# A helical minibinder against a Clonostachys HPt domain

A phenylalanine stands on one of the target's helices, flanked by methionine and isoleucine side chains and bordered by glutamates. This greasy patch with an acidic rim belongs to an HPt domain-containing protein from Clonostachys, and a 71-residue minibinder lays two helices across it. All structures and binding outcomes here are computed; none has been measured.

Target sequence: MATKASEKCAKQVLNIQVFDQILEMDEDPVQREFSSEIVLSFFEETQKVLASMEEEVEQANFPTLACLGERVRGSAATLGLEKVSESGRKIHCFGFRRTEDGSSHEGDDRLSLGRIRSEIAVMRHELVQARKTLNDVYELKGNGKEDESKD

Starting binder: QSAFLFFIQQLIEILKKYAMRSDPERVRRKAKRLRRFFKRLIEEDDDDDGEELEEEIDEAIDEVMEEFEKQ

Computed backbone of the complex, before any changes:
Amino acid sequence: MATKASEKCAKQVLNIQVFDQILEMDEDPVQREFSSEIVLSFFEETQKVLASMEEEVEQANFPTLACLGERVRGSAATLGLEKVSESGRKIHCFGFRRTEDGSSHEGDDRLSLGRIRSEIAVMRHELVQARKTLNDVYELKGNGKEDESKD
Amino acid sequence: QSAFLFFIQQLIEILKKYAMRSDPERVRRKAKRLRRFFKRLIEEDDDDDGEELEEEIDEAIDEVMEEFEKQ
Repeated sequence: MATKASEKCAKQVLNIQVFDQILEMDEDPVQREFSSEIVLSFFEETQKVLASMEEEVEQANFPTLACLGERVRGSAATLGLEKVSESGRKIHCFGFRRTEDGSSHEGDDRLSLGRIRSEIAVMRHELVQARKTLNDVYELKGNGKEDESKD
Repeated sequence: QSAFLFFIQQLIEILKKYAMRSDPERVRRKAKRLRRFFKRLIEEDDDDDGEELEEEIDEAIDEVMEEFEKQ
């Protein structure tokens, strides 16, 4: 059985109250084909966004980095992936050459790019944890249609 | 521009796939739930284009439903 620490860690990765809105789109709570496809599509798209951010940070393309960060912020927020969403927000802010809280301009582009590189690495780790947590959610709900490797 | 646009477009594609293999009543209920969900997402966004985007999304869902009902 999961311990209190394990349950607390899973709740920090996934806000289940938010994610329940996605699960409610399924009419068959056993198969959950619709919600699982939404989750799969999110991870596929977000992996492409990560790859793009890695390319764009080396080209110092601030407008594109800000746009990609905002895209991840929005999609992750809708799934209840608050840590991934926060990383997207930070990249968006650094892409506008602002400090982490968005309150001040950062005049040194090298600092902004370094922070973006660091946050891309953080986001990659958060996505691994999010994928594991969501896989557990679907296994506990009895969805057995996870028939291909996702990693 | 909208943080949710790409996600919304992906969900509409998922609806299309679902419609091809589900009964009409289930598809209509799913489309109705998606419209409500998207409306909430757009209203929570501070983007000024919200009403125009809602209309585009509703048209896209209508096209899916019309295509499905012709079959």

Each mutant is built on, and compared with, the current lead, which at first is the starting binder. Substitutions are always in the binder.

## Around target Phe34 and the far end of the first helix

We begin with Ile14→Tyr + Lys30→Tyr. Ile14 rests on target Phe34, Glu37 and Ile38, while Lys30 lies against target Met25 and Phe34 and hydrogen-bonds to the Met25 backbone. The predicted grip loosens. Tyr14 only grazes Glu37, Tyr30 keeps just Phe34, and binder Tyr18 comes off that ring. Two aromatics may be too much bulk here.

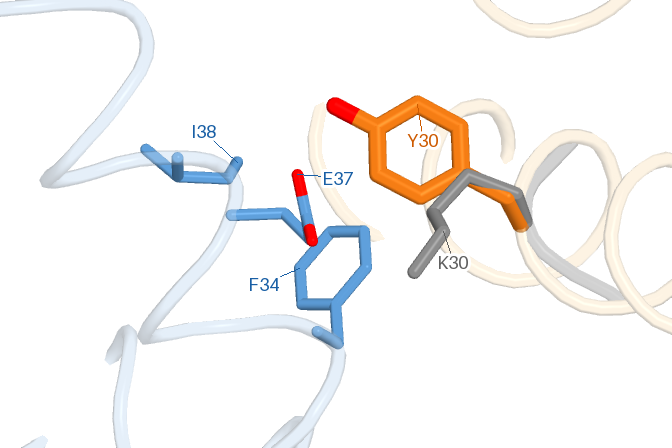
Lys30→Tyr near target Phe34, Glu37 and Ile38, with the old binder overlaid on the new pose, the old side chain gray, the new one orange and target residues blue. The close-ups each come from a single predicted structure, whose polar contacts are dashed; a bond that most other predictions lack is treated as absent in the text.

In Phe6→Met + Lys30→Arg, the same lysine changes along with a ring that leans on target Arg71. This variant is predicted to bind worse. Met6 still reaches Arg71, and Arg30 keeps the lysine's contacts while adding target Asp26 and Glu27, so the contacts do not explain the loss.

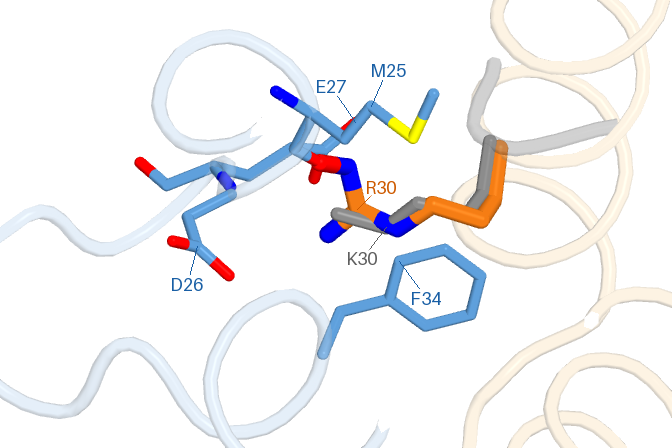
Lys30→Arg with target Met25, Asp26, Glu27 and Phe34.

Ala3→Thr + Gln10→Ser alters residues that touch target Glu70 and Glu45, respectively. Computed affinity stays about level, and the lead is unchanged. Thr3 gains a hydrogen bond to Glu70, while the short Ser10 merely brushes target Ser41 and Glu45. The effects may cancel, or both may be small.

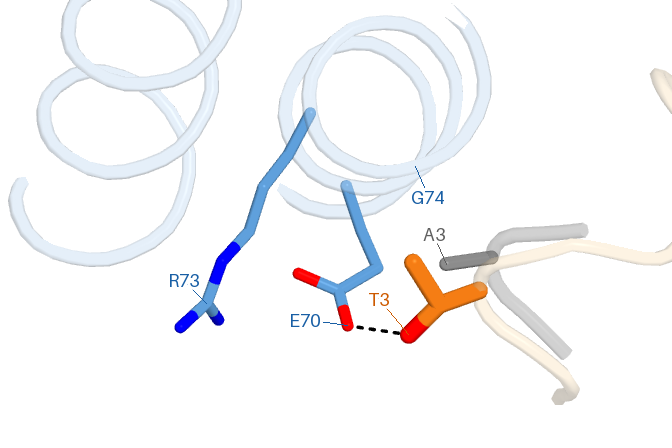
Ala3→Thr beside target Glu70, Arg73 and Gly74.

Ile14→His + Tyr18→Trp replaces two residues that both lie against target Phe34. With these in place, predicted binding is weaker. His14 trades its hydrophobic partners for a hydrogen bond to target Ser41, and Trp18 hardly reaches target Glu33. Neither now covers Phe34, and a polar bond is probably poor compensation.

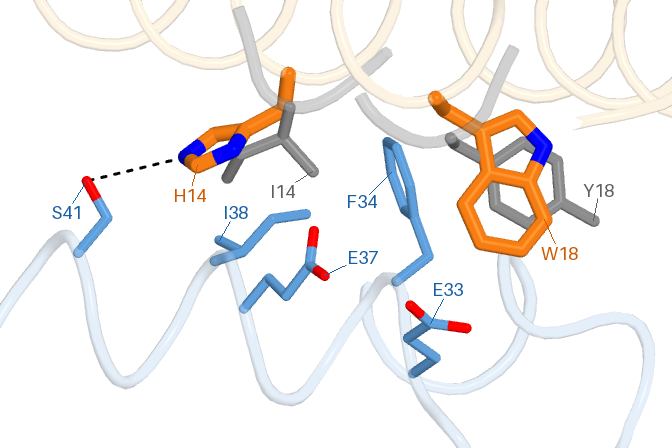
Ile14→His + Tyr18→Trp with target Glu33, Phe34, Glu37, Ile38 and Ser41.

Lys30→Met removes the charge from the side chain bonded to the target's Met25 backbone. The modelled interface is about as stable as before, and the substitution is not kept. Met30 touches only Phe34, while binder Arg33 picks up the backbone of target Asp26. The lysine's charge and hydrogen bond look dispensable.

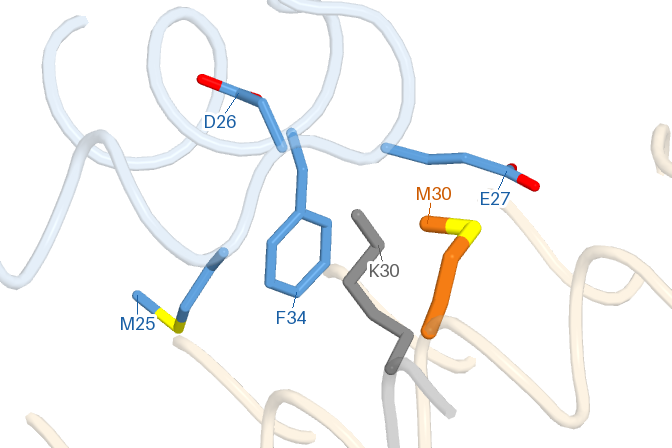
Lys30→Met with target Met25, Asp26, Glu27 and Phe34.

Ile14→Met + Arg33→Leu changes the isoleucine on target Phe34, Glu37 and Ile38, and an arginine bonded to the backbone of target Glu24. The pair is a predicted loss for binding. Met14 misses Phe34, as does binder Tyr18, and Leu33 settles on Met25 without a hydrogen bond. Every replacement of Ile14 has lost Phe34, suggesting that its compact, branched shape fits well, though none was tested alone.

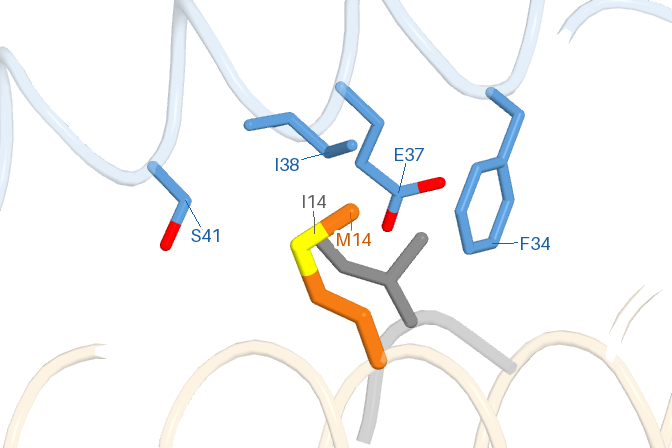
Ile14→Met with target Phe34, Glu37, Ile38 and Ser41.

Next comes Lys30→Leu + Leu41→Val + Lys70→Ala. Besides the lysine on Met25 and Phe34, this changes a leucine on target Thr78 and a third-helix lysine with no lasting target contact. The modelled grip is much as it was, so the lead stands. Leu30 sits on Phe34, Val41 scarcely reaches Thr78, and Ala70 stays clear. Binder Arg26 gains a salt bridge to target Glu27 while Tyr18 leaves Phe34. Again position 30 seems to tolerate an aliphatic residue.

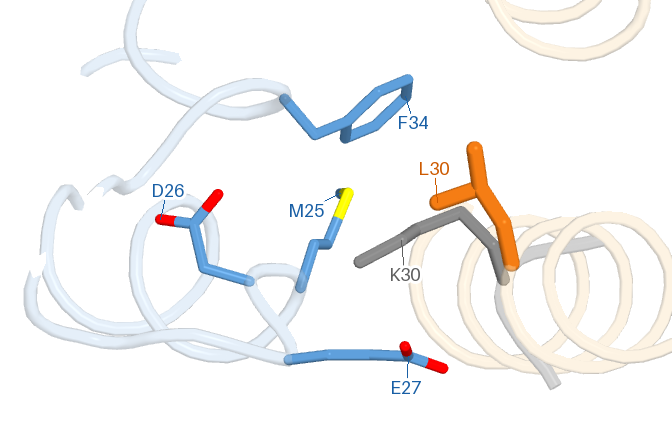
Lys30→Leu with target Met25, Asp26, Glu27 and Phe34.

## The turn beside target Glu33

Arg21→Lys + Asp23→Pro involves an arginine salt-bridged to target Glu33 and a loop aspartate that makes no steady contact. This variant is predicted to bind better and becomes the current lead. Lys21 keeps the bridge and Pro23 stays off the target, so the contacts offer no explanation. Proline might stiffen the turn between the helices, but its effect cannot be separated from the lysine's.

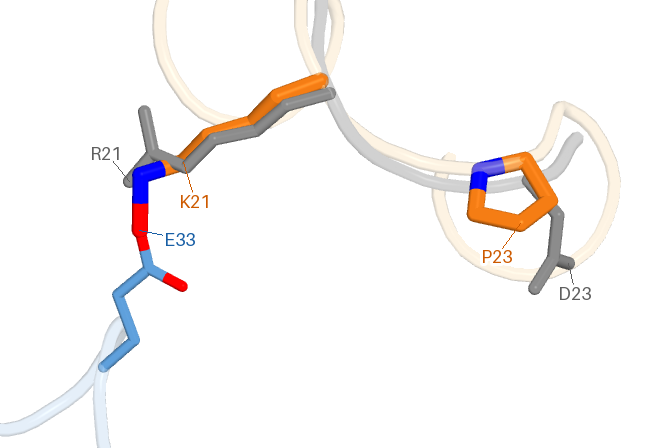
Arg21→Lys + Asp23→Pro with target Glu33.

## Along the first helix and the acidic rim

Phe6→Gly removes a ring that, in the current lead, lies across target Glu45 and Arg71. Predicted affinity falls. Gly6 touches nothing steadily, and glycine is also a poor helix former, so lost packing and a floppier helix could both contribute.

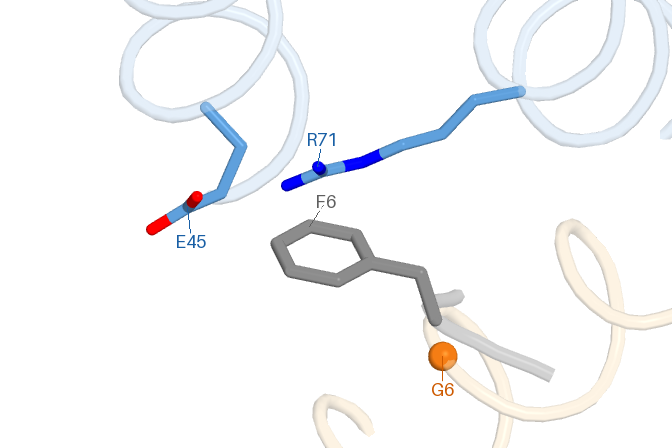
Phe6→Gly beside target Glu45 and Arg71.

In Ala3→Tyr + Arg33→Asn, the alanine starts against target Glu70, and the arginine against Glu27 and the Glu24 backbone. Modelled binding is far weaker. Tyr3 spreads over target Glu70, Arg73 and Gly74, while Asn33 touches only Met25. Extra contact evidently guarantees nothing. Like leucine earlier, asparagine gives up the arginine's backbone bond, a plausible cost, though the tyrosine may also crowd its site.

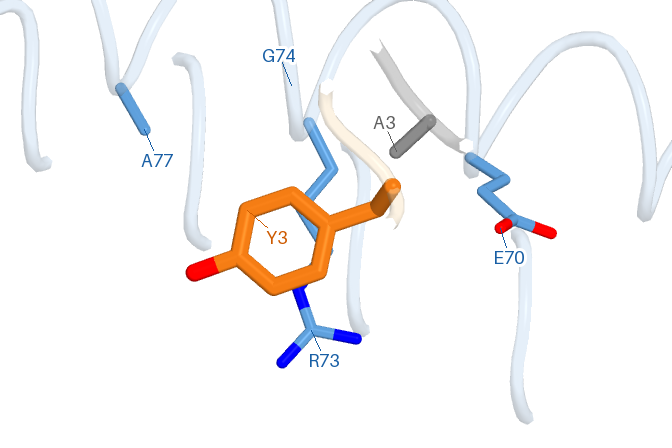
Ala3→Tyr with target Glu70, Arg73, Gly74 and Ala77.

Leu15→Met changes a residue that only skims target Phe34. The interface is predicted to be less stable. Met15 skims the ring just as lightly, so any cause may lie in packing within the binder.

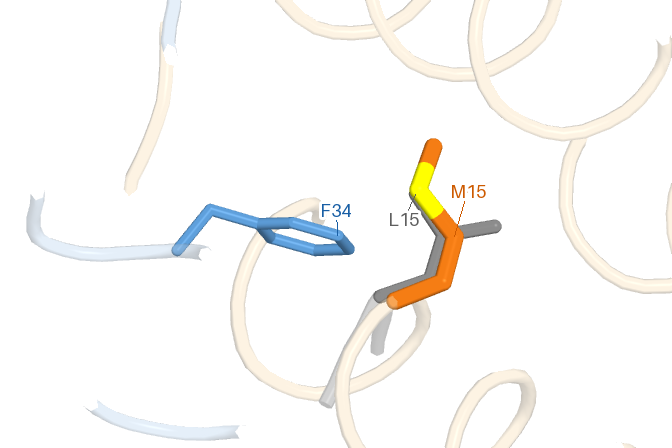
Leu15→Met near target Phe34.

Lys21→Gln + Arg26→His replaces the lysine bridged to target Glu33 and an arginine in glancing contact with Glu27. The result is a computed loss for binding. Gln21 lets go of the target, and His26 remains marginal. Since arginine and lysine both hold Glu33, the missing charge at position 21 is the likelier cause.

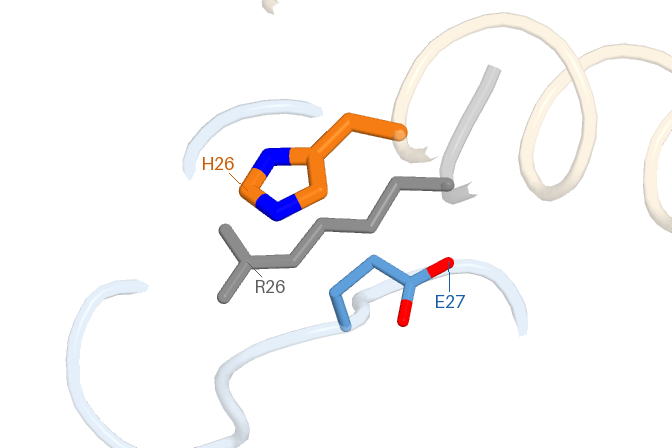
Arg26→His near target Glu27.

## The surface around target Ser75 and Thr78

Phe7→Leu + Arg26→Val changes that marginal arginine together with a ring spanning target Ile38, Ser75 and Thr78. The predicted grip loosens greatly. Leu7 reaches only Thr78, Val26 still just brushes Glu27, and binder Leu34 loses target Phe34. Leucine seems too small to bridge the two target helices as the ring does.

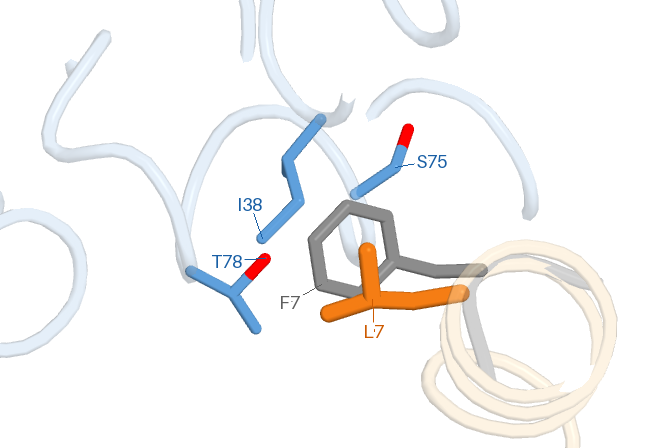
Phe7→Leu with target Ile38, Ser75 and Thr78.

Phe4→Ala + Phe7→Leu + Arg26→Lys alters the same positions plus the ring lying over target Gly74. This variant is predicted to bind far worse. Ala4 loses contact, Leu7 again holds only Thr78, Lys26 stays peripheral, and binder Arg33 drops its bond to the Glu24 backbone. Phe7→Leu is common to both steep falls, making it the main suspect, although it is never isolated. A glycine leaves room for a ring to lie flat, so removing Phe4 may cost something too.

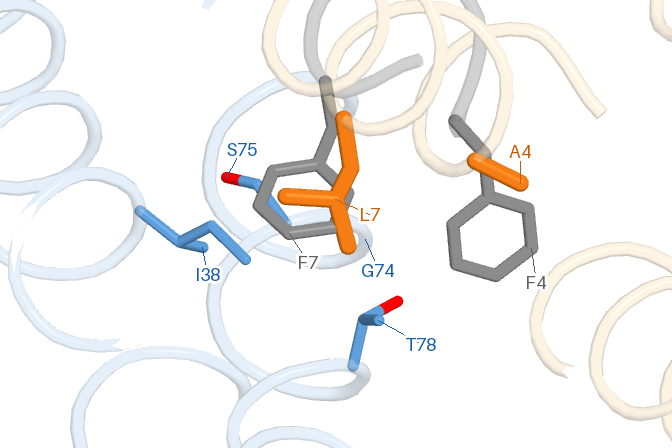
Phe7→Leu + Phe4→Ala with target Ile38, Gly74, Ser75 and Thr78.

## The second helix over target Met25

Leu34→Val shortens a binder side chain wedged against target Met25 and Phe34. Computed affinity improves, and this mutant becomes the current lead. Val34 keeps only Phe34, but binder Leu11 now reaches Met25 and Phe34, and Phe4 gains target Thr78 as binder Phe37 leaves it. The smaller residue probably lets the first helix settle closer.

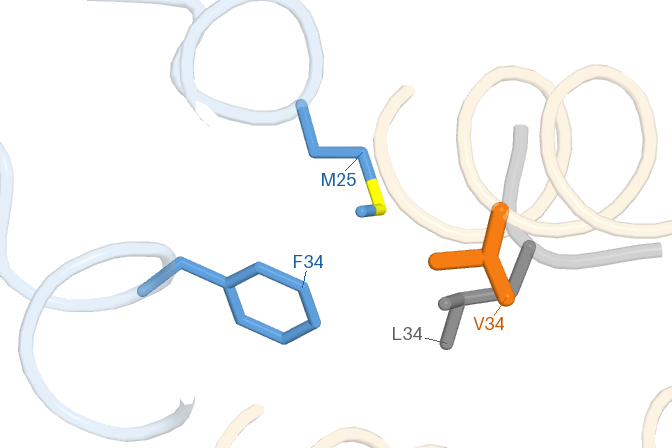
Leu34→Val with target Met25 and Phe34.

Ser22→His + Arg26→Pro + Lys30→Leu changes a loop serine with no steady partner, the arginine grazing target Glu27, and the lysine on Phe34 and the Met25 backbone. Predicted binding is stronger, and all three are carried forward. His22 hydrogen-bonds to target Glu33, Pro26 rests against Glu27, and Leu30 covers both Met25 and Phe34. Binder Arg33 bonds to the Met25 backbone and Val34 reaches that residue, while Tyr18 shifts from Phe34 to Glu33; Leu11 loses Met25 and Gln10 loses Glu45. Leu30 appeared earlier in a neutral combination, so it may depend on its new neighbours, and no one substitution can take the credit.

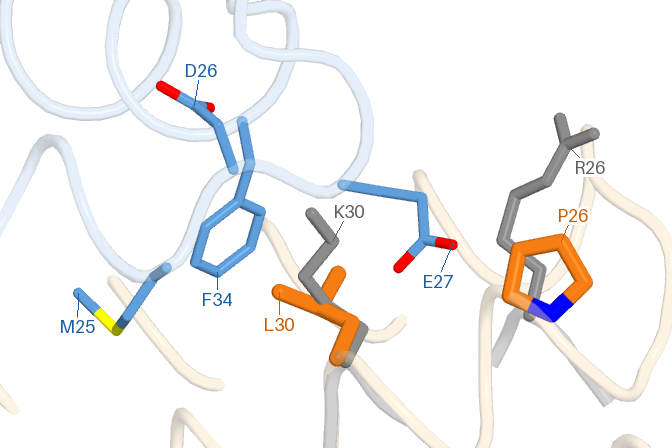
Lys30→Leu + Arg26→Pro with target Met25, Asp26, Glu27 and Phe34.

## What the target wants

The best design overall carries Arg21→Lys + Ser22→His + Asp23→Pro + Arg26→Pro + Lys30→Leu + Leu34→Val. Its interface is confidently modelled, and it is predicted to bind far better than the starting binder.

Final binder: QSAFLFFIQQLIEILKKYAMKHPPEPVRRLAKRVRRFFKRLIEEDDDDDGEELEEEIDEAIDEVMEEFEKQ

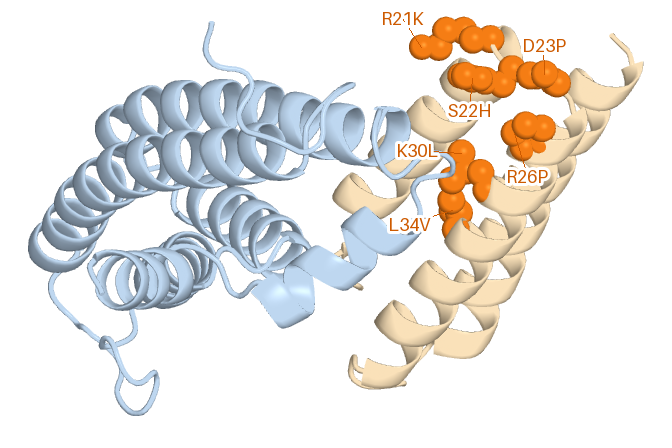
The final complex, with the target pale blue, the binder pale orange and side chains that differ from the start as orange spheres.

The predictions favor aromatics at the start of the binder's first helix: Phe7 across target Ile38, Ser75, Thr78 and Leu79, Phe6 on Glu45 and Arg71, and probably Phe4 over Gly74. Around target Phe34 and Met25 they favor modest aliphatic side chains, namely Leu11, Ile14, Leu15, Leu30 and Val34. Binder Phe37 also covers Met25, but was never varied.

At the acidic rim they favor a positive charge at binder position 21 for target Glu33, with His22 alongside, and Arg33 for target Glu27 and the nearby backbone. Prolines at binder positions 23 and 26 suit the turn, at least in the combinations tried.

They argue against shrinking Phe7, stripping Phe6 or swapping Leu15 for methionine. With less certainty, since these changes came in pairs, they also discourage replacing Ile14 or Arg33, neutralizing position 21, and putting a bulky ring at position 3 or 30.